Designing a nanobody against dihydrodipicolinate reductase

The target was dihydrodipicolinate reductase from Rhodobacterales: MCPKTNRFPPTVNAMSVPMALVLVMSLATPCWAQGTQNIRTRDEFLALVEGARLSTLGMVMRIRGDGSITGRAFGTPLRGTWDWSDTYFCSALRFGGRNHARNCQTVMVISHTLRMTEDEGRGLFTDFWLRR

Starting nanobody, numbered sequentially rather than by an antibody scheme: QVQLVESGGGLVQPGGSLRLSCVDSRSISSIRYMNWYRQAPGKERELVAALYRDGGAMYADSVKGRFTISRDNAKNTVYLQMRDLKPEDTAVYYCNLSESLFATNAPWGQGTQVTVSS

All structures and binding outcomes here came from computational prediction, and none was measured.

Under Gly56→Leu/Ser100→Met/Asn105→Asp, predicted binding was worse than for the starting design, which remained the parent. In the binder's CDR3, Ser100 had hydrogen-bonded to target Glu118, and Asn105 had rested against target Leu124 and Phe125. Methionine lacks serine's hydroxyl, a plausible cost, but the mutant could not be placed reliably and no single replacement could be blamed.

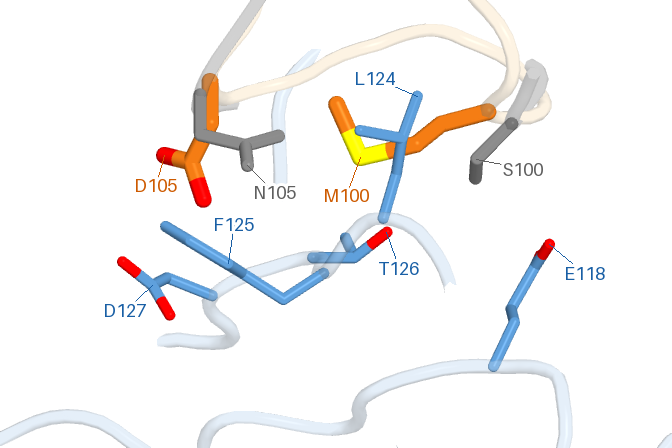
Ser100→Met/Asn105→Asp overlaid on the parent's pose, with old side chains gray, new ones orange, and target residues including Glu118, Leu124 and Phe125 blue. The close-ups each come from a single predicted structure, whose polar contacts are dashed; the text follows the consensus of the predictions, so the two can differ.

Relative to the parent, Tyr33→Ile/Ser98→Thr/Thr104→Trp made a poorer predicted binder. Binder Tyr33 and Ser98 had only grazed the target, while Thr104 had shared a backbone hydrogen bond with target Phe125. A bulky indole might have disturbed that pairing, though no dependable pose emerged to show it.

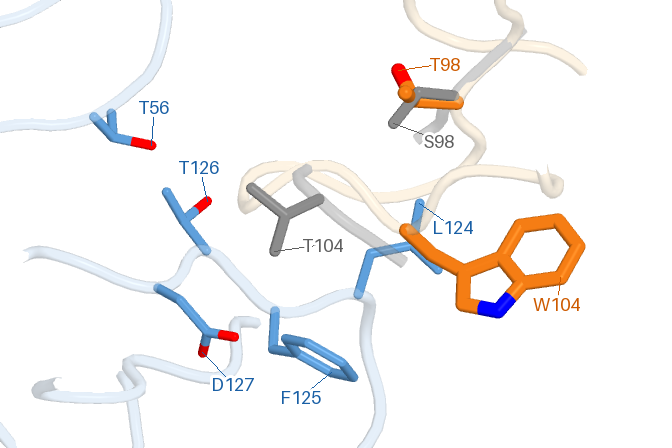
Thr104→Trp/Ser98→Thr overlaid on the parent's pose, with target Thr56 and Leu124 through Asp127.

With Tyr33→Phe/Leu101→Ala/Asn105→Lys, the modelled interface became weaker. Binder Leu101 had leaned on target Phe74 and Phe95, and alanine would cover much less of those rings. Lost hydrophobic burial was a reasonable guess, but the mutant's placement was uncertain.

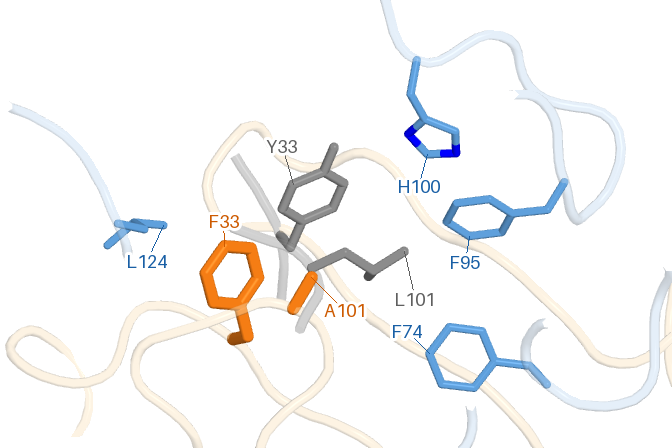
Leu101→Ala/Tyr33→Phe with target Phe74, Phe95, His100 and Leu124.

The Arg32→Lys/Gly56→Phe/Tyr59→Met form was predicted to grip the target far more tightly, and it became the parent. In CDR2, Gly56 had hardly reached target Arg98, whereas Phe56 packed against it, and aromatic rings pair well with arginine's flat, charged end. Binder Lys32 made no steady contact, and binder Met59 only brushed target Phe74. Elsewhere, binder Tyr52 gained a hydrogen bond to target His100, and Thr104 settled against target Phe125 and Asp127. The new ring offered the most visible explanation, although it was never tested alone.

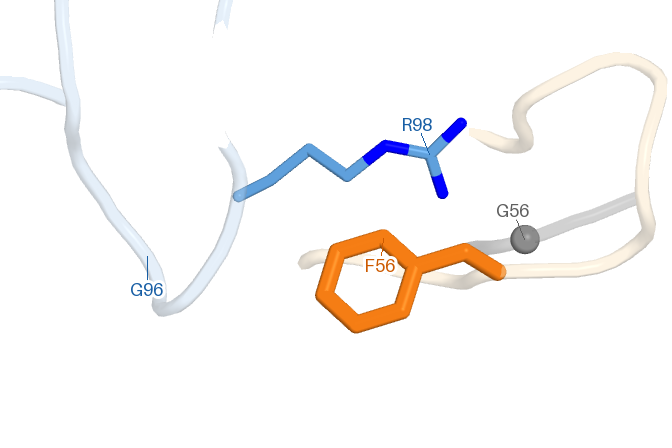
Gly56→Phe with target Gly96 and Arg98.

Honestly, the Ser100→Asp/Ala103→Glu mutant looked like a big step backward in the prediction, and it had no trustworthy pose. Both original residues had touched target Leu124, with the serine also bonding to target Glu118. Putting carboxylates beside a leucine and a glutamate probably brought both a desolvation cost and charge repulsion.

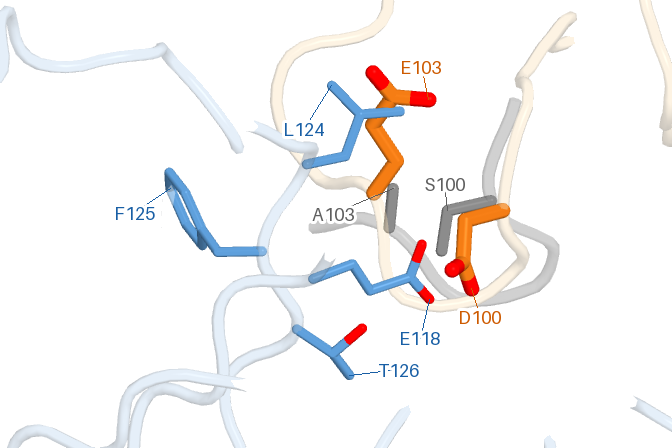
Ser100→Asp/Ala103→Glu overlaid on the parent's pose, with target Glu118 and Leu124 through Thr126.

Carrying Glu99→Asp/Asn105→Asp, the nanobody was expected to bind more readily, and both replacements were kept. Binder Asp105 lay against target Phe125 just as asparagine had. The shorter Asp99 no longer grazed target Glu118, perhaps easing repulsion. Binder Phe102 also picked up target Thr56, while framework Arg45 lost target Leu57. These modest changes did not clearly explain the gain.

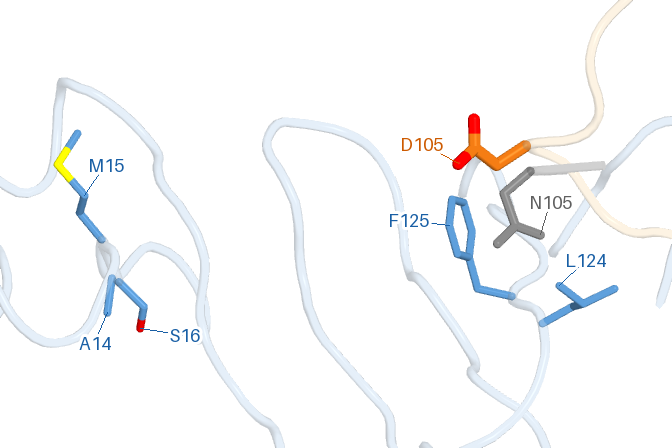
Asn105→Asp with target Ala14, Met15, Ser16, Leu124 and Phe125.

Under Phe56→Gly/Ser100→Thr/Asp105→Ile, computed binding was far worse, with no reliable pose. Glycine removed the ring that had covered target Arg98. Threonine kept a hydroxyl for target Glu118 but added a methyl group that may have crowded the site, and isoleucine put a branched side chain where aspartate had met target Phe125. Any of these could have contributed.

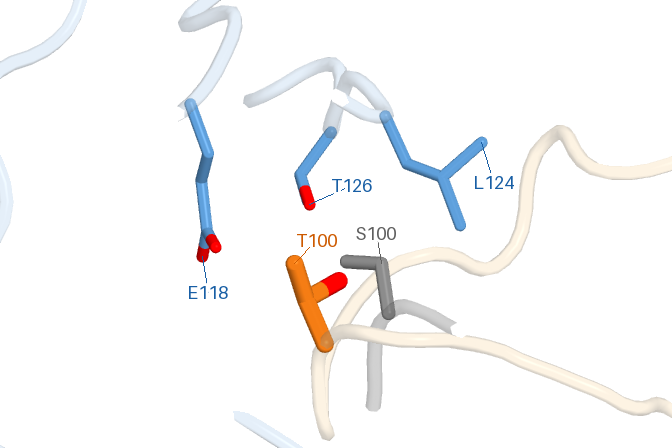
Ser100→Thr with target Glu118, Leu124 and Thr126.

Compared with the parent, Ser100→Leu/Thr104→Val/Asp105→Asn made a much poorer binder in the model, and the pose shifted. Binder Leu100 touched target Glu118 without the serine's hydrogen bond. Binder Thr104 had run along target Phe125 to Asp127, bonding to their backbone, but Val104 sat against target Thr56, Leu57 and Phe74 instead. A hydrogen bond from binder Asn105 to the backbone of target Phe125 apparently could not make up for the lost polar anchors.

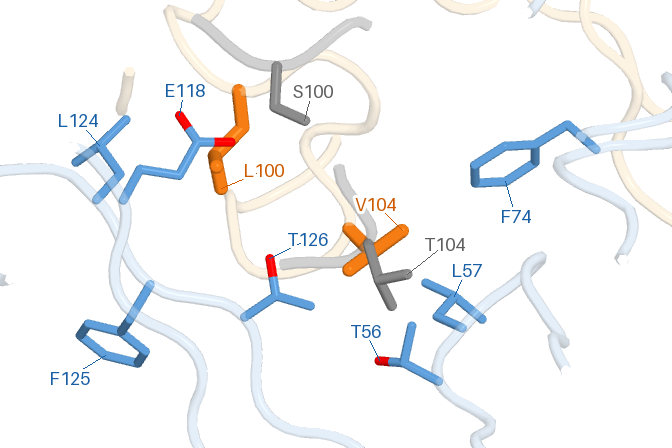
Thr104→Val/Ser100→Leu with the parent overlaid on the new pose, showing target Thr56, Leu57, Phe74, Glu118 and Phe125.

With Phe102→Trp alone, the predicted interface became much weaker. This CDR3 phenylalanine had nestled among target Thr56, Gly58, Met59, Phe74 and Phe95, and tryptophan retained only Met59 and Phe95. Nearby, binder Thr104 lost its hydrogen bonds to the backbone of target Phe125 and Asp127. The larger ring seemed to fit poorly and dislodge the adjoining stretch of loop.

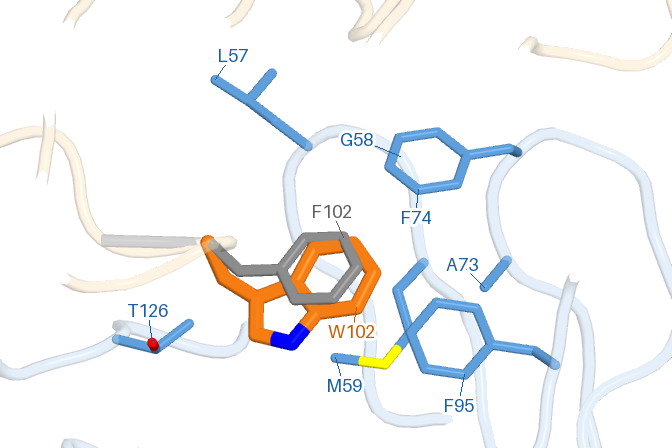
Phe102→Trp with target residues including Gly58, Met59, Phe74 and Phe95.

The Ala50→Ile/Met58→Trp/Asp99→Asn form gripped more tightly in the model and became the parent. In CDR2, Ile50 reached target Phe95 where alanine had touched target Phe74, and Trp58 kept methionine's contacts with target Phe95 and Gly96 while giving up Phe74. Framework Tyr37 took up that ring, and binder Asn99 stayed peripheral. Larger hydrophobic side chains may have suited this aromatic patch, but their separate contributions were unresolved.

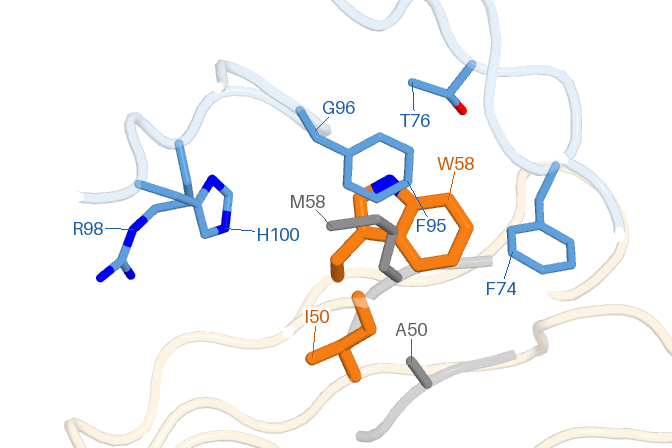
Met58→Trp/Ala50→Ile with target residues including Phe74, Thr76, Phe95 and Gly96.

The Ser100→Asn/Phe102→Tyr/Asp105→Phe mutant honestly looked like a major setback for predicted binding. The pose moved, and binder Tyr102 left target Ala73, Phe74 and Phe95 for a site where it hydrogen-bonded to target Ser91. Binder Asn100 bonded to target Gln105, while binder Phe105 abandoned target Leu124 and Phe125 for Met59 and Phe74. The new contacts apparently did not repay the loss of the original CDR3 arrangement.

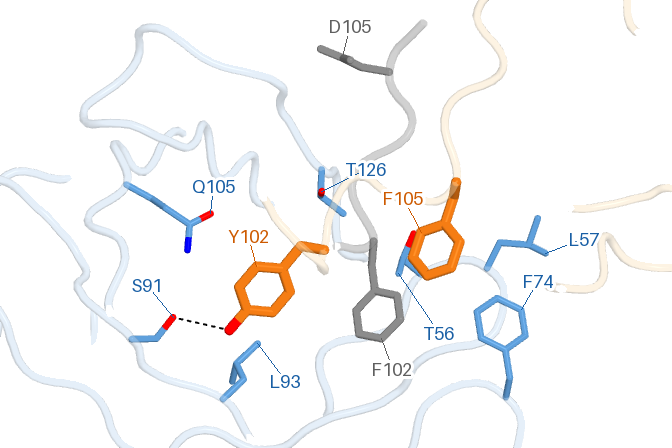
Phe102→Tyr/Asp105→Phe with target residues including Phe74, Ser91, Leu93 and Gln105.

Given Tyr52→Pro/Ser98→Lys, the nanobody was predicted to bind far less readily. In CDR2, Tyr52 had lain against target Arg98 and His100 and hydrogen-bonded to the latter, whereas proline scarcely reached the arginine. That arginine also lost its salt bridge with binder Asp54 and its packing with Phe56. Binder Lys98 only skimmed target Leu124, as serine had, so disruption of CDR2 seemed the likelier cause.

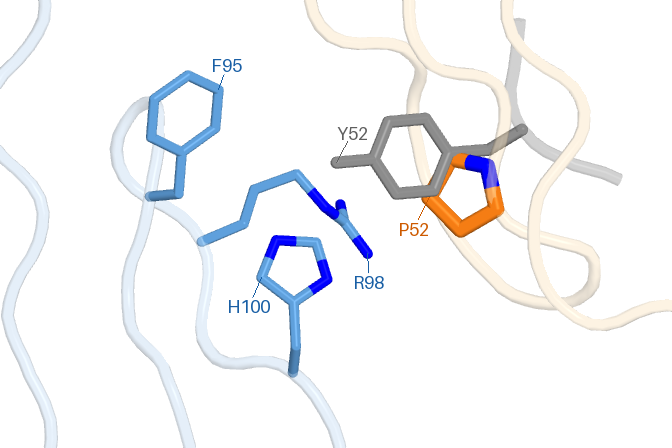
Tyr52→Pro with target Phe95, Arg98 and His100.

Under Ile50→Ala/Tyr52→Phe/Ser100→Ala, modelled binding was far worse. Each replacement trimmed something from the binder. Ala50 no longer reached target Phe95, Phe52 kept the ring contacts but lost the hydrogen bond to target His100, and Ala100 had only a backbone hydrogen bond and packing with target Glu118. The missing hydroxyls probably mattered, though their effect could not be separated from that of the lost isoleucine.

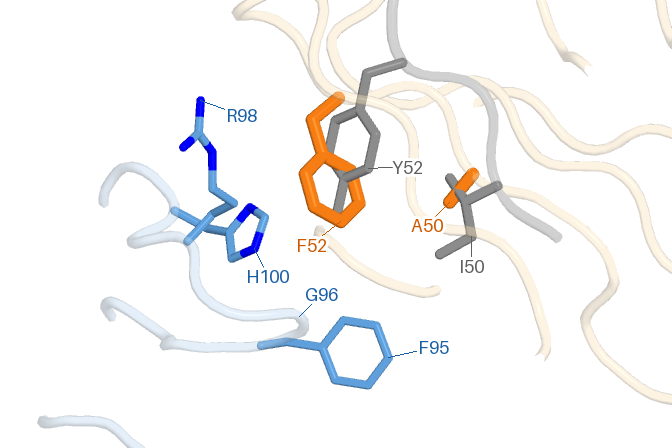
Tyr52→Phe/Ile50→Ala with target Phe95, Gly96, Arg98 and His100.

Relative to the parent, Ser98→Leu made a better predicted binder and was carried forward. The serine had just brushed target Leu124, and leucine made no steady target contact, so the benefit was presumably indirect, perhaps through the shape of CDR3. In the binder's framework, Arg45 moved from target Leu57 to Phe74, and Leu47 formed a backbone hydrogen bond with target Phe74 while packing against Phe95.

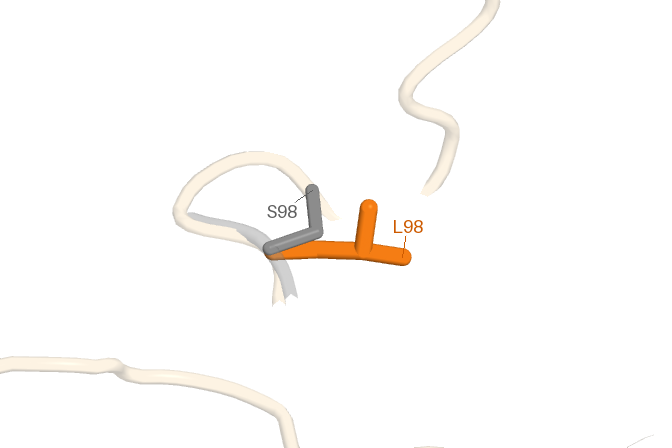
Ser98→Leu with the parent overlaid on the new pose and no target residue near enough to draw.

With Tyr33→Lys, the computed interface became much weaker. The CDR1 tyrosine had made only glancing contact with target His100, while lysine formed a salt bridge with target Glu118. However, the pose shifted, and the hydrogen bonds from binder Leu47 to target Phe74 and from binder Tyr52 to target Gly96 disappeared. The new charge pair seemed to come at the expense of the wider fit.

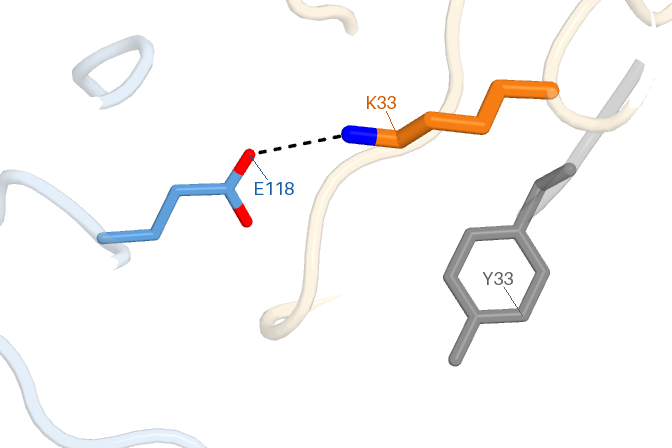
Tyr33→Lys with the parent overlaid on the new pose, showing target Glu118.

The Tyr52→His form was expected to grip far less tightly. In this parent, Tyr52 had hydrogen-bonded to the backbone of target Phe95 and Gly96 while resting on target Arg98 and His100. The shorter histidine probably could not do both jobs, although its pose was too uncertain to confirm that.

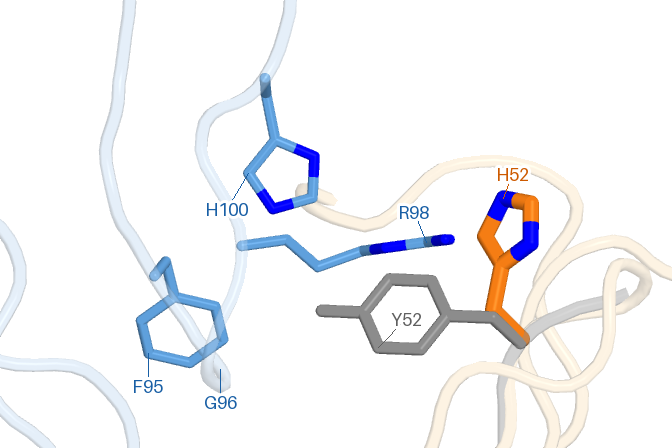
Tyr52→His overlaid on the parent's pose, with target Phe95, Gly96, Arg98 and His100.

The best design overall carried Arg32→Lys/Ala50→Ile/Gly56→Phe/Met58→Trp/Tyr59→Met/Ser98→Leu/Glu99→Asn/Asn105→Asp. It had a confidently modelled interface and was predicted to bind far better than the start.

Its sequence was: QVQLVESGGGLVQPGGSLRLSCVDSRSISSIKYMNWYRQAPGKERELVAILYRDGFAWMADSVKGRFTISRDNAKNTVYLQMRDLKPEDTAVYYCNLLNSLFATDAPWGQGTQVTVSS

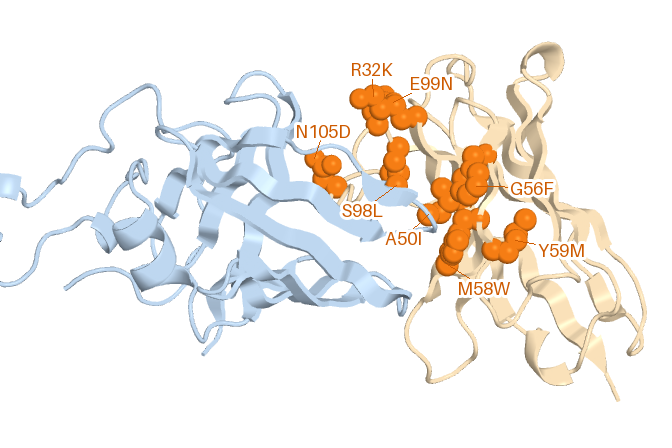
The final complex, with the target pale blue, the binder pale orange, and side chains that differ from the start as orange spheres.

Taken together, the predictions favored hydrophobic coverage around target Phe74 and Phe95. Framework Tyr37, Arg45, Leu47 and Trp108 gathered at Phe74, while binder Phe102 sat among target Met59, Ala73, Leu78, Leu93 and Phe95. Around target Arg98, they favored an aromatic CDR2 with an acidic partner: Tyr52 for both ring packing and hydrogen bonds, Asp54 for the salt bridge, Phe56 against the arginine, and Trp58 over target Gly96 and Gly97. In CDR3 they favored leucine at 98 and small polar residues facing the target strands, with Ser100 bonding to target Glu118 and Thr104 beside target Thr126. Every mutant that replaced either of those last two fared worse, though always alongside other replacements.

The clearest things to avoid in the binder, each predicted to be very costly alone, were tryptophan at 102, histidine at 52 and lysine at 33. Added acids at 100 and 103 looked risky too, and new contacts that came with a shifted pose never improved predicted binding.